User: What is the target, and where does the binder sit on it?

Advisor: The target is an SRPBCC family protein from Moraxellaceae, possibly a single domain of it. The site lies across its beta strands, where hydrophobic side chains sit among charged and polar ones. All the complexes here are computed models, and the binding outcomes are predictions drawn from them, not measurements.

User: The target sequence is: MATITIQQRFAQSPEQVFAVLGTHAGLGACFAPLQVTRVQDSADTHYPDGVGSVRKMGIGSVTPLYEQVTEYEPNKFIEYVLINNPLIKHHVGRLIFTPAGTGTLLNYTIELEGKVPGSAPIILAGLKVGIVQGLKKLAKTL

The starting binder, a nanobody, is: DVQLQASGGGSVQAGGSLRLSCVASQNIISKYGMGWYRQVPGSQRERVALILGGVTNYAGSVEGRFTISRDNAKNSIYLQMNNLKPEDSAVYYCRADPKRTYWGQGTQVTVSS

The two are predicted to dock like this:
Amino acid sequence: MATITIQQRFAQSPEQVFAVLGTHAGLGACFAPLQVTRVQDSADTHYPDGVGSVRKMGIGSVTPLYEQVTEYEPNKFIEYVLINNPLIKHHVGRLIFTPAGTGTLLNYTIELEGKVPGSAPIILAGLKVGIVQGLKKLAKTL
Amino acid sequence: DVQLQASGGGSVQAGGSLRLSCVASQNIISKYGMGWYRQVPGSQRERVALILGGVTNYAGSVEGRFTISRDNAKNSIYLQMNNLKPEDSAVYYCRADPKRTYWGQGTQVTVSS
């Protein structure tokens, strides 16, 4: 069992930051070359990327991953889980958007427990590097 | 699988307080992010509060009124609910892994006006 926490400050409001990170397509654009496609809509037609939606994620010909949104509070909170991966015992990703003056403090946490002993810290270390770089770039260009 | 049992529900008048408890069958409270969720019949289950290492998070509808805490020695989390409103009436559940399909029986909270 391993956990990473990433904090990123944005000058923009929670609404502005959420407009990007609250969509599967926006998430994909933040973390190029990651390819992200929504493959299942939420039952809430107002928020097709909301609860129940599924994103397919991959890079080139590498076997894709699928993540399902389990909680979606616009401008405040997203929770998602990895699905259809028999090598993972537990995985939860959470994005917490908190107003900070006129800007936003993002807390991004990922929990991972894999079936291969010792693999989770290594996987999360790689994810942390990519996520930190993507969020820093977004904060500069948003 | 780890068993989680929520308790402490009951009936209270609006403005009152309740404290919910959740006990895990295994020593998981320090390892996983833990959460309280609630459901009204016919609605989707909604997040109420999370405790994630050193970070807590609350749904907007309960912020300032509810407090999540944990006791690693007792392998438990708690939800202190103050200034309760009729719209807080629901079955409350505790959870470590949100993708699991069985949530248990939960504990009923009923707030009368």

How do they meet?

Advisor: Numbering runs sequentially along each chain, without an antibody scheme. In the binder's CDR1 loop, Y32 rests against target M1 and H90 and hydrogen-bonds to E113, while the G33 backbone bonds to target E111. Binder R47, in the framework, forms a salt bridge with target E73. CDR2 residues L50, L52 and N57 cover target F77, R94 and I96. In CDR3, D97, P98 and K99 meet target E79, V81, L82, H90 and V92.

User: Step 1 mutates the binder from P to K at position 98. What happens?

Advisor: This is expected to hurt badly. P98 sits against target E79 and V92, whereas the lysine variant cannot be placed reliably. Proline restricts the backbone, so it may hold CDR3 in a shape that fits the strands.

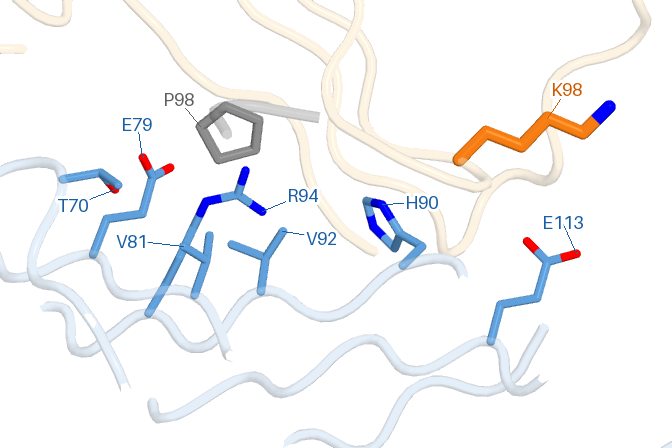
P to K at position 98, overlaid on the earlier pose near target E79, V81 and V92, with the old side chain gray, the new one orange and target residues blue. In every panel, a dashed line is a polar contact in that particular model; the discussion ignores those that don't recur across predictions.

User: What about D to E at position 97 with P to Y at position 98?

Advisor: The pair is expected to hurt greatly. Binder D97 originally meets target H90, and P98 meets E79 and V92, but no dependable arrangement emerges afterward. The larger side chains may crowd the loop, though their effects cannot be separated.

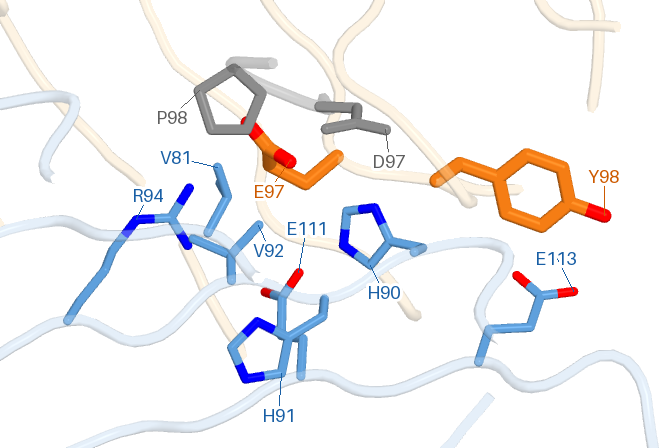
D to E at position 97 and P to Y at position 98, overlaid on the earlier pose near target H90 and V92.

User: And G to R at position 33?

Advisor: It is expected to hurt severely, so the start remains the running best. G33 brings its backbone up to target E111, and with arginine the binder's placement is uncertain. That close approach may leave no room for a long side chain, even one of complementary charge.

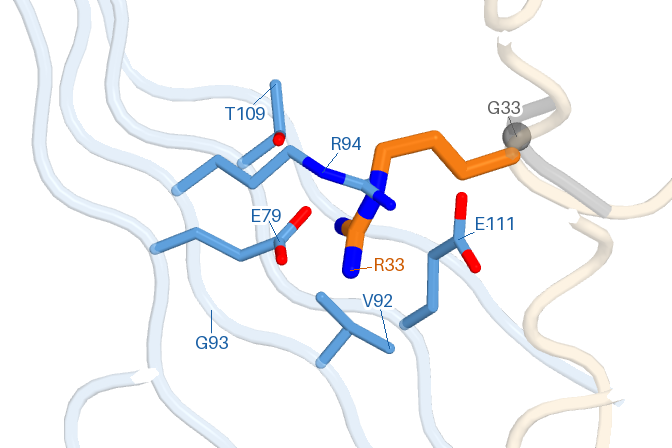
G to R at position 33, overlaid on the earlier pose near target R94 and E111.

User: Step 4 combines L to F at position 50 with Y to E at position 58. How does it fare?

Advisor: Together they are expected to help greatly, and both enter the running best. F50 keeps leucine's contacts with target F77 and R94 and also reaches I96, suggesting that the ring covers this largely hydrophobic patch more fully. Y58 has no consistent contact, and E58 only grazes target K76. Elsewhere, salt bridges appear from binder E63 to target K76 and from binder R95 to target E79. This step alone cannot divide the credit.

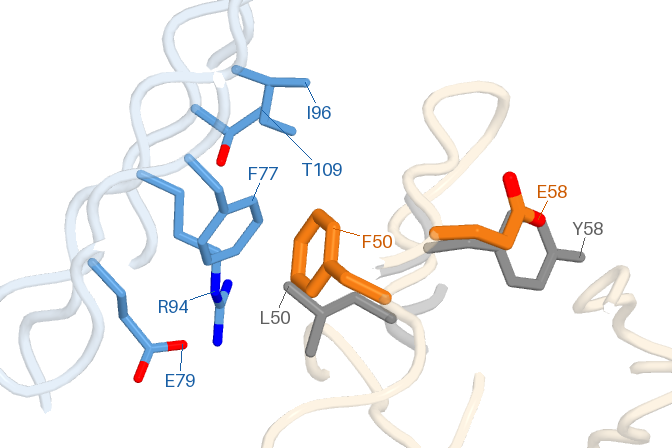
L to F at position 50 and Y to E at position 58, with target F77, R94 and I96.

User: From there, what about Y to F at position 32 with F to L at position 50?

Advisor: That combination is expected to hurt a lot. F32 lies against target M1 and H90 as tyrosine does, while L50 keeps target F77 and R94 but loses I96. The contacts point toward position 50, without proving it responsible.

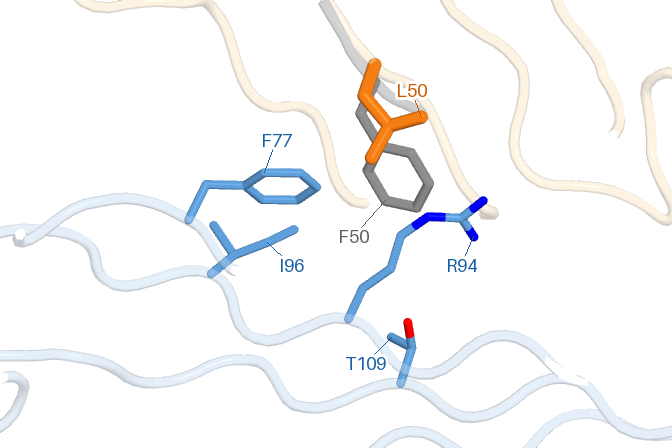
F to L at position 50, with target F77, R94 and I96.

User: Step 6 is F to I at position 50 plus R to K at position 95. What is predicted?

Advisor: These mutations are expected to hurt badly. In the running best, F50 covers the patch around target F77, and R95 pairs with target E79 despite the nearby positive charge of target R94. The variant has no trustworthy pose, so keeping hydrophobicity and charge appears insufficient for at least one of these positions.

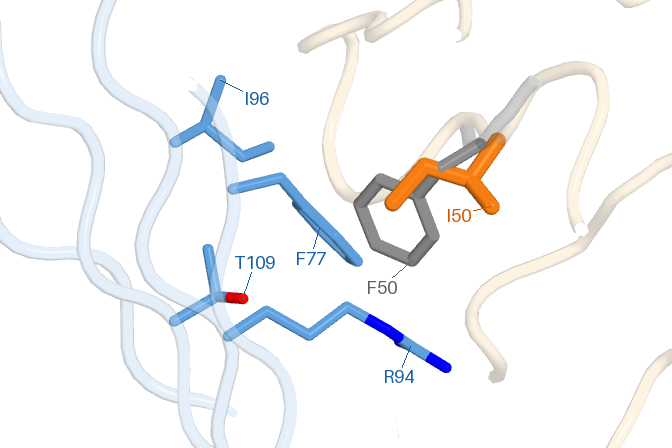
F to I at position 50, with target F77, R94 and I96.

User: How about Y to F at position 32 with L to S at position 52?

Advisor: This step is expected to hurt substantially. F32 preserves the contacts with target M1 and H90. Binder L52 leans on target T3 and T109, and serine trades that for a hydrogen bond to E111. The bond may not repay the lost packing, although the missing tyrosine hydroxyl could also matter.

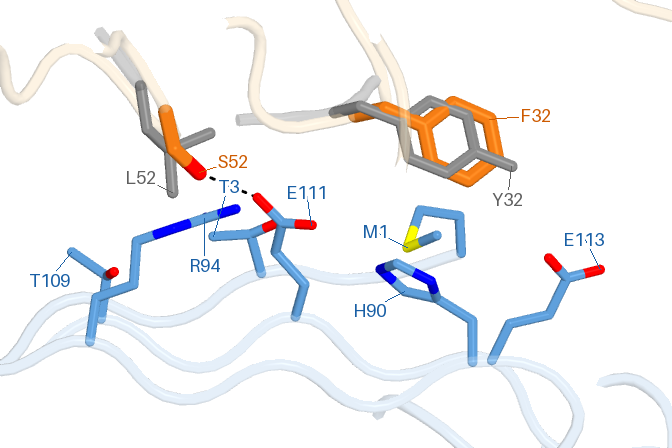
Y to F at position 32 and L to S at position 52, with target M1, T3, H90, T109 and E111.

User: What does F to L at position 50 do alone?

Advisor: Alone, it is expected to hurt greatly. Phenylalanine spans target F77, R94 and I96, while leucine here reaches only F77. Binder Y32, L52 and K99 also lose their packing against target H90, T3 and V81, respectively, though binder R47 gains a salt bridge to target E71. This isolates the value of F50, whose ring may help seat the wider interface.

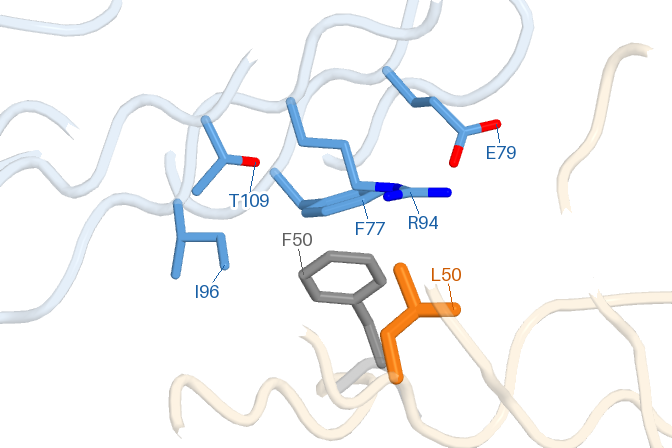
F to L at position 50, with target F77, E79, R94 and I96.

User: Step 9 is G to W at position 33. What follows?

Advisor: Tryptophan is expected to hurt severely. Glycine's backbone bond to target E111 gives way to a complex with no settled arrangement. As with arginine, lack of space is a plausible cause.

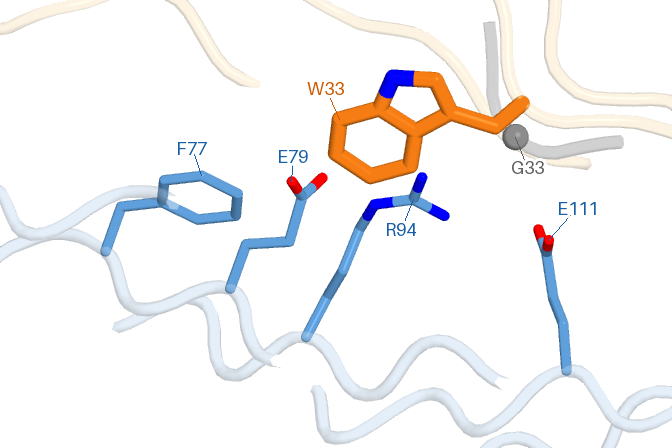
G to W at position 33, with target R94 and E111.

User: And N to E at position 57 with R to Y at position 100?

Advisor: They are expected to hurt a great deal. E57 retains asparagine's contacts with target F77 and I96 but puts a negative charge near target E73, which probably repels it. Binder position 100 stays peripheral, brushing target K89 and H90 before, and H90 and E113 after. Binder E58 gains a backbone hydrogen bond to target K76, but binder D97 approaches the like-charged target E111, Y32 loses target H90, and K99 loses target V81 and L82. Either mutation could contribute.

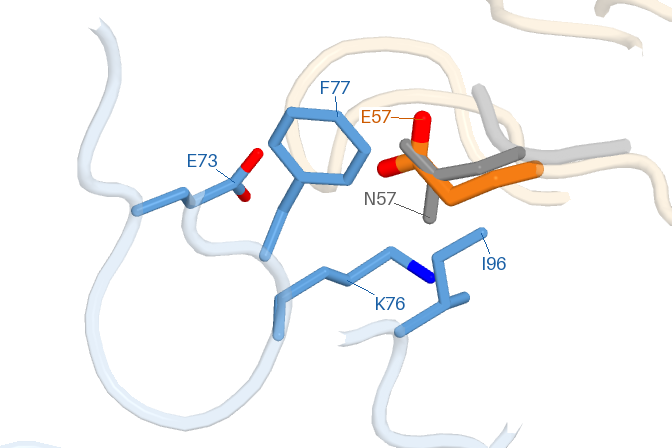
N to E at position 57, with target E73, F77 and I96.

User: What comes of P to N at position 98 with R to L at position 100?

Advisor: This pairing is expected to hurt heavily. In the running best, P98 nestles against target E79, V81 and V92, while R100 only skims target K89 and H90. The variant cannot be positioned with confidence. Losing proline is the likelier cause, but it is not isolated here.

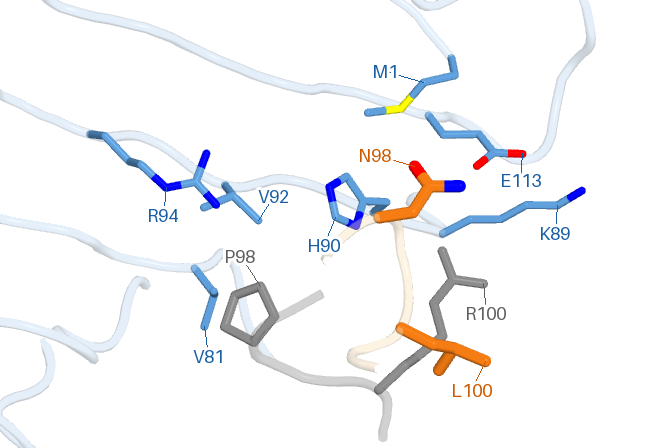
P to N at position 98 and R to L at position 100, overlaid on the earlier pose near target V81, K89, H90 and V92.

User: Step 12 changes A to Y at position 59. What is the outcome?

Advisor: The mutation is expected to hurt sharply. Alanine makes only glancing contact with target E73 and K76, and the tyrosine variant has no reliable placement. The ring might not fit, but the contacts do not establish why.

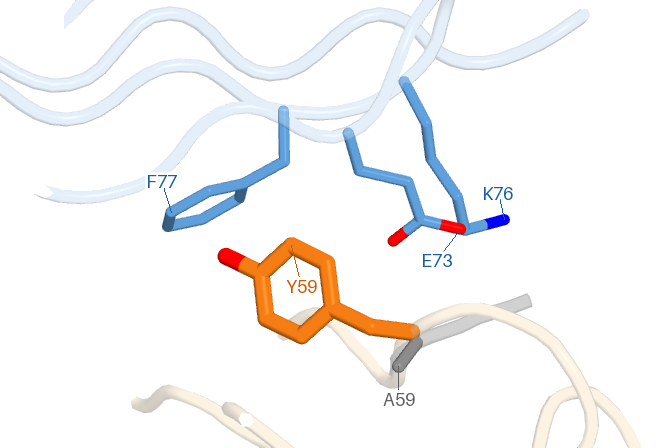
A to Y at position 59, overlaid on the earlier pose near target E73, K76 and F77.

User: What about Y to K at position 32?

Advisor: Lysine is expected to help, and it joins the running best. Tyrosine lies against target M1 and H90, whereas K32 keeps only M1, so the contacts do not explain the gain. A positive charge may suit nearby target E111 and E113, though no salt bridge appears.

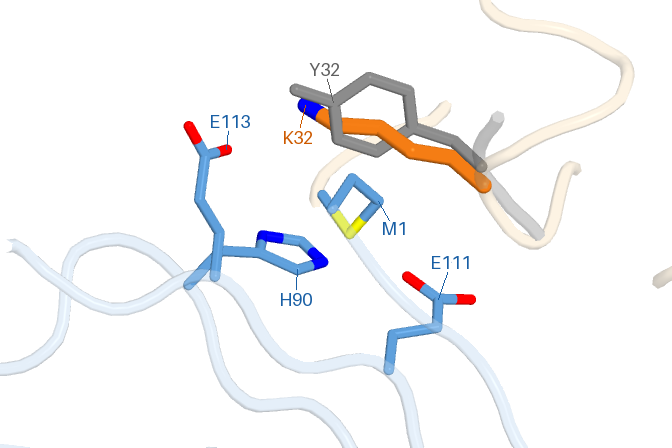
Y to K at position 32, with target M1, H90, E111 and E113.

User: Step 14 pairs V to I at position 55 with N to S at position 57. How does that compare?

Advisor: The pair is expected to help, and both are carried forward. I55 keeps valine's contact with target N107 and extends to I96. The smaller S57 stays on target F77 but gives up I96, and binder R47 no longer rests against target E71. Isoleucine may be a better hydrophobic partner for I96 than asparagine is, although neither mutation is seen alone.

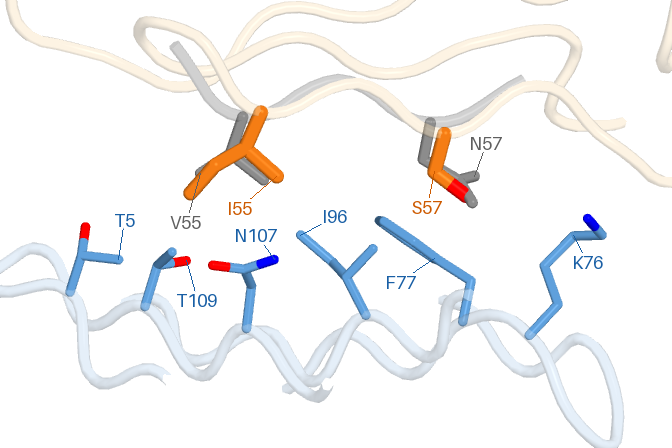
V to I at position 55 and N to S at position 57, with target F77, I96 and N107.

User: And G to K at position 33?

Advisor: It is expected to hurt badly. G33 still bonds through its backbone to target E111, while the lysine variant finds no convincing fit. Arginine, tryptophan and lysine all being unfavorable suggests a problem of bulk, with small replacements untested.

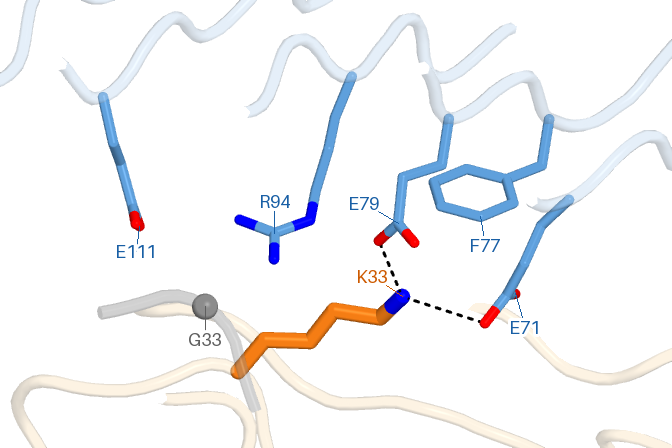
G to K at position 33, with target E79, R94 and E111.

User: What happens with E to L at position 58 and P to H at position 98?

Advisor: Together they are expected to hurt greatly. Position 58 remains marginal, grazing target K76 before and both E73 and K76 after. P98 fits against target T70, E79, V81 and V92, whereas H98 merely brushes M1. Binder D97 gains a salt bridge to target R94, but like charges meet between binder D97 and target E111, and between binder R95 and target R94. Binder K31 loses its backbone bond to target T3, and K99 loses target V81 and L82. This suggests that CDR3 shifts without proline, though L58 may contribute.

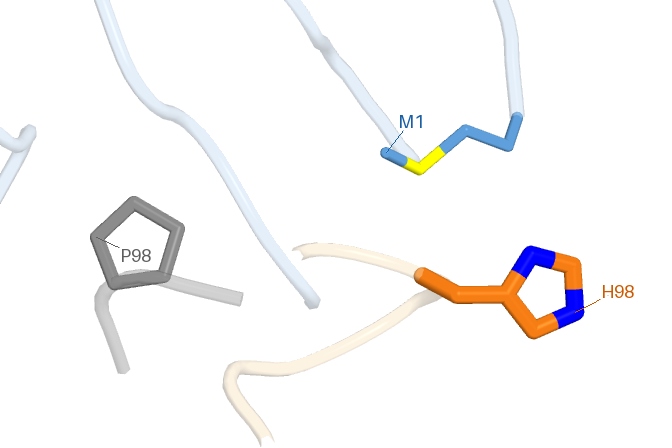
P to H at position 98, with the old binder overlaid on the new pose near target M1.

User: Which design is best overall?

Advisor: The running best from step 14: DVQLQASGGGSVQAGGSLRLSCVASQNIISKKGMGWYRQVPGSQRERVAFILGGITSEAGSVEGRFTISRDNAKNSIYLQMNNLKPEDSAVYYCRADPKRTYWGQGTQVTVSS

It carries K32, F50, I55, S57 and E58. Its modeled interface is confident, and it is predicted to bind far better than the start.

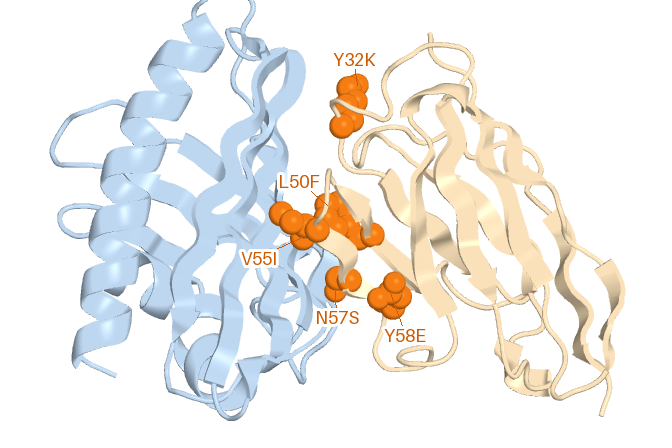
The whole final complex, with the target pale blue, the binder pale orange and side chains that differ from the start as orange spheres.

User: What does this target want from a binder?

Advisor: The predictions favor aromatic F50 over target F77, R94 and I96, glycine at position 33 beside target E111, and P98 against target V81 and V92. They also favor lysine over tyrosine at position 32, and hydrophobic I55 together with small S57. Binder L52 and K99 supply further packing, while binder R47, E63 and R95 form salt bridges with target E73, K76 and E79, respectively.

They argue against bulk at binder position 33, tyrosine at 59, leucine at 50 and replacing P98. With less certainty, because the evidence comes from paired mutations, they also disfavor serine at 52 and a negative charge at 57 beside target E73.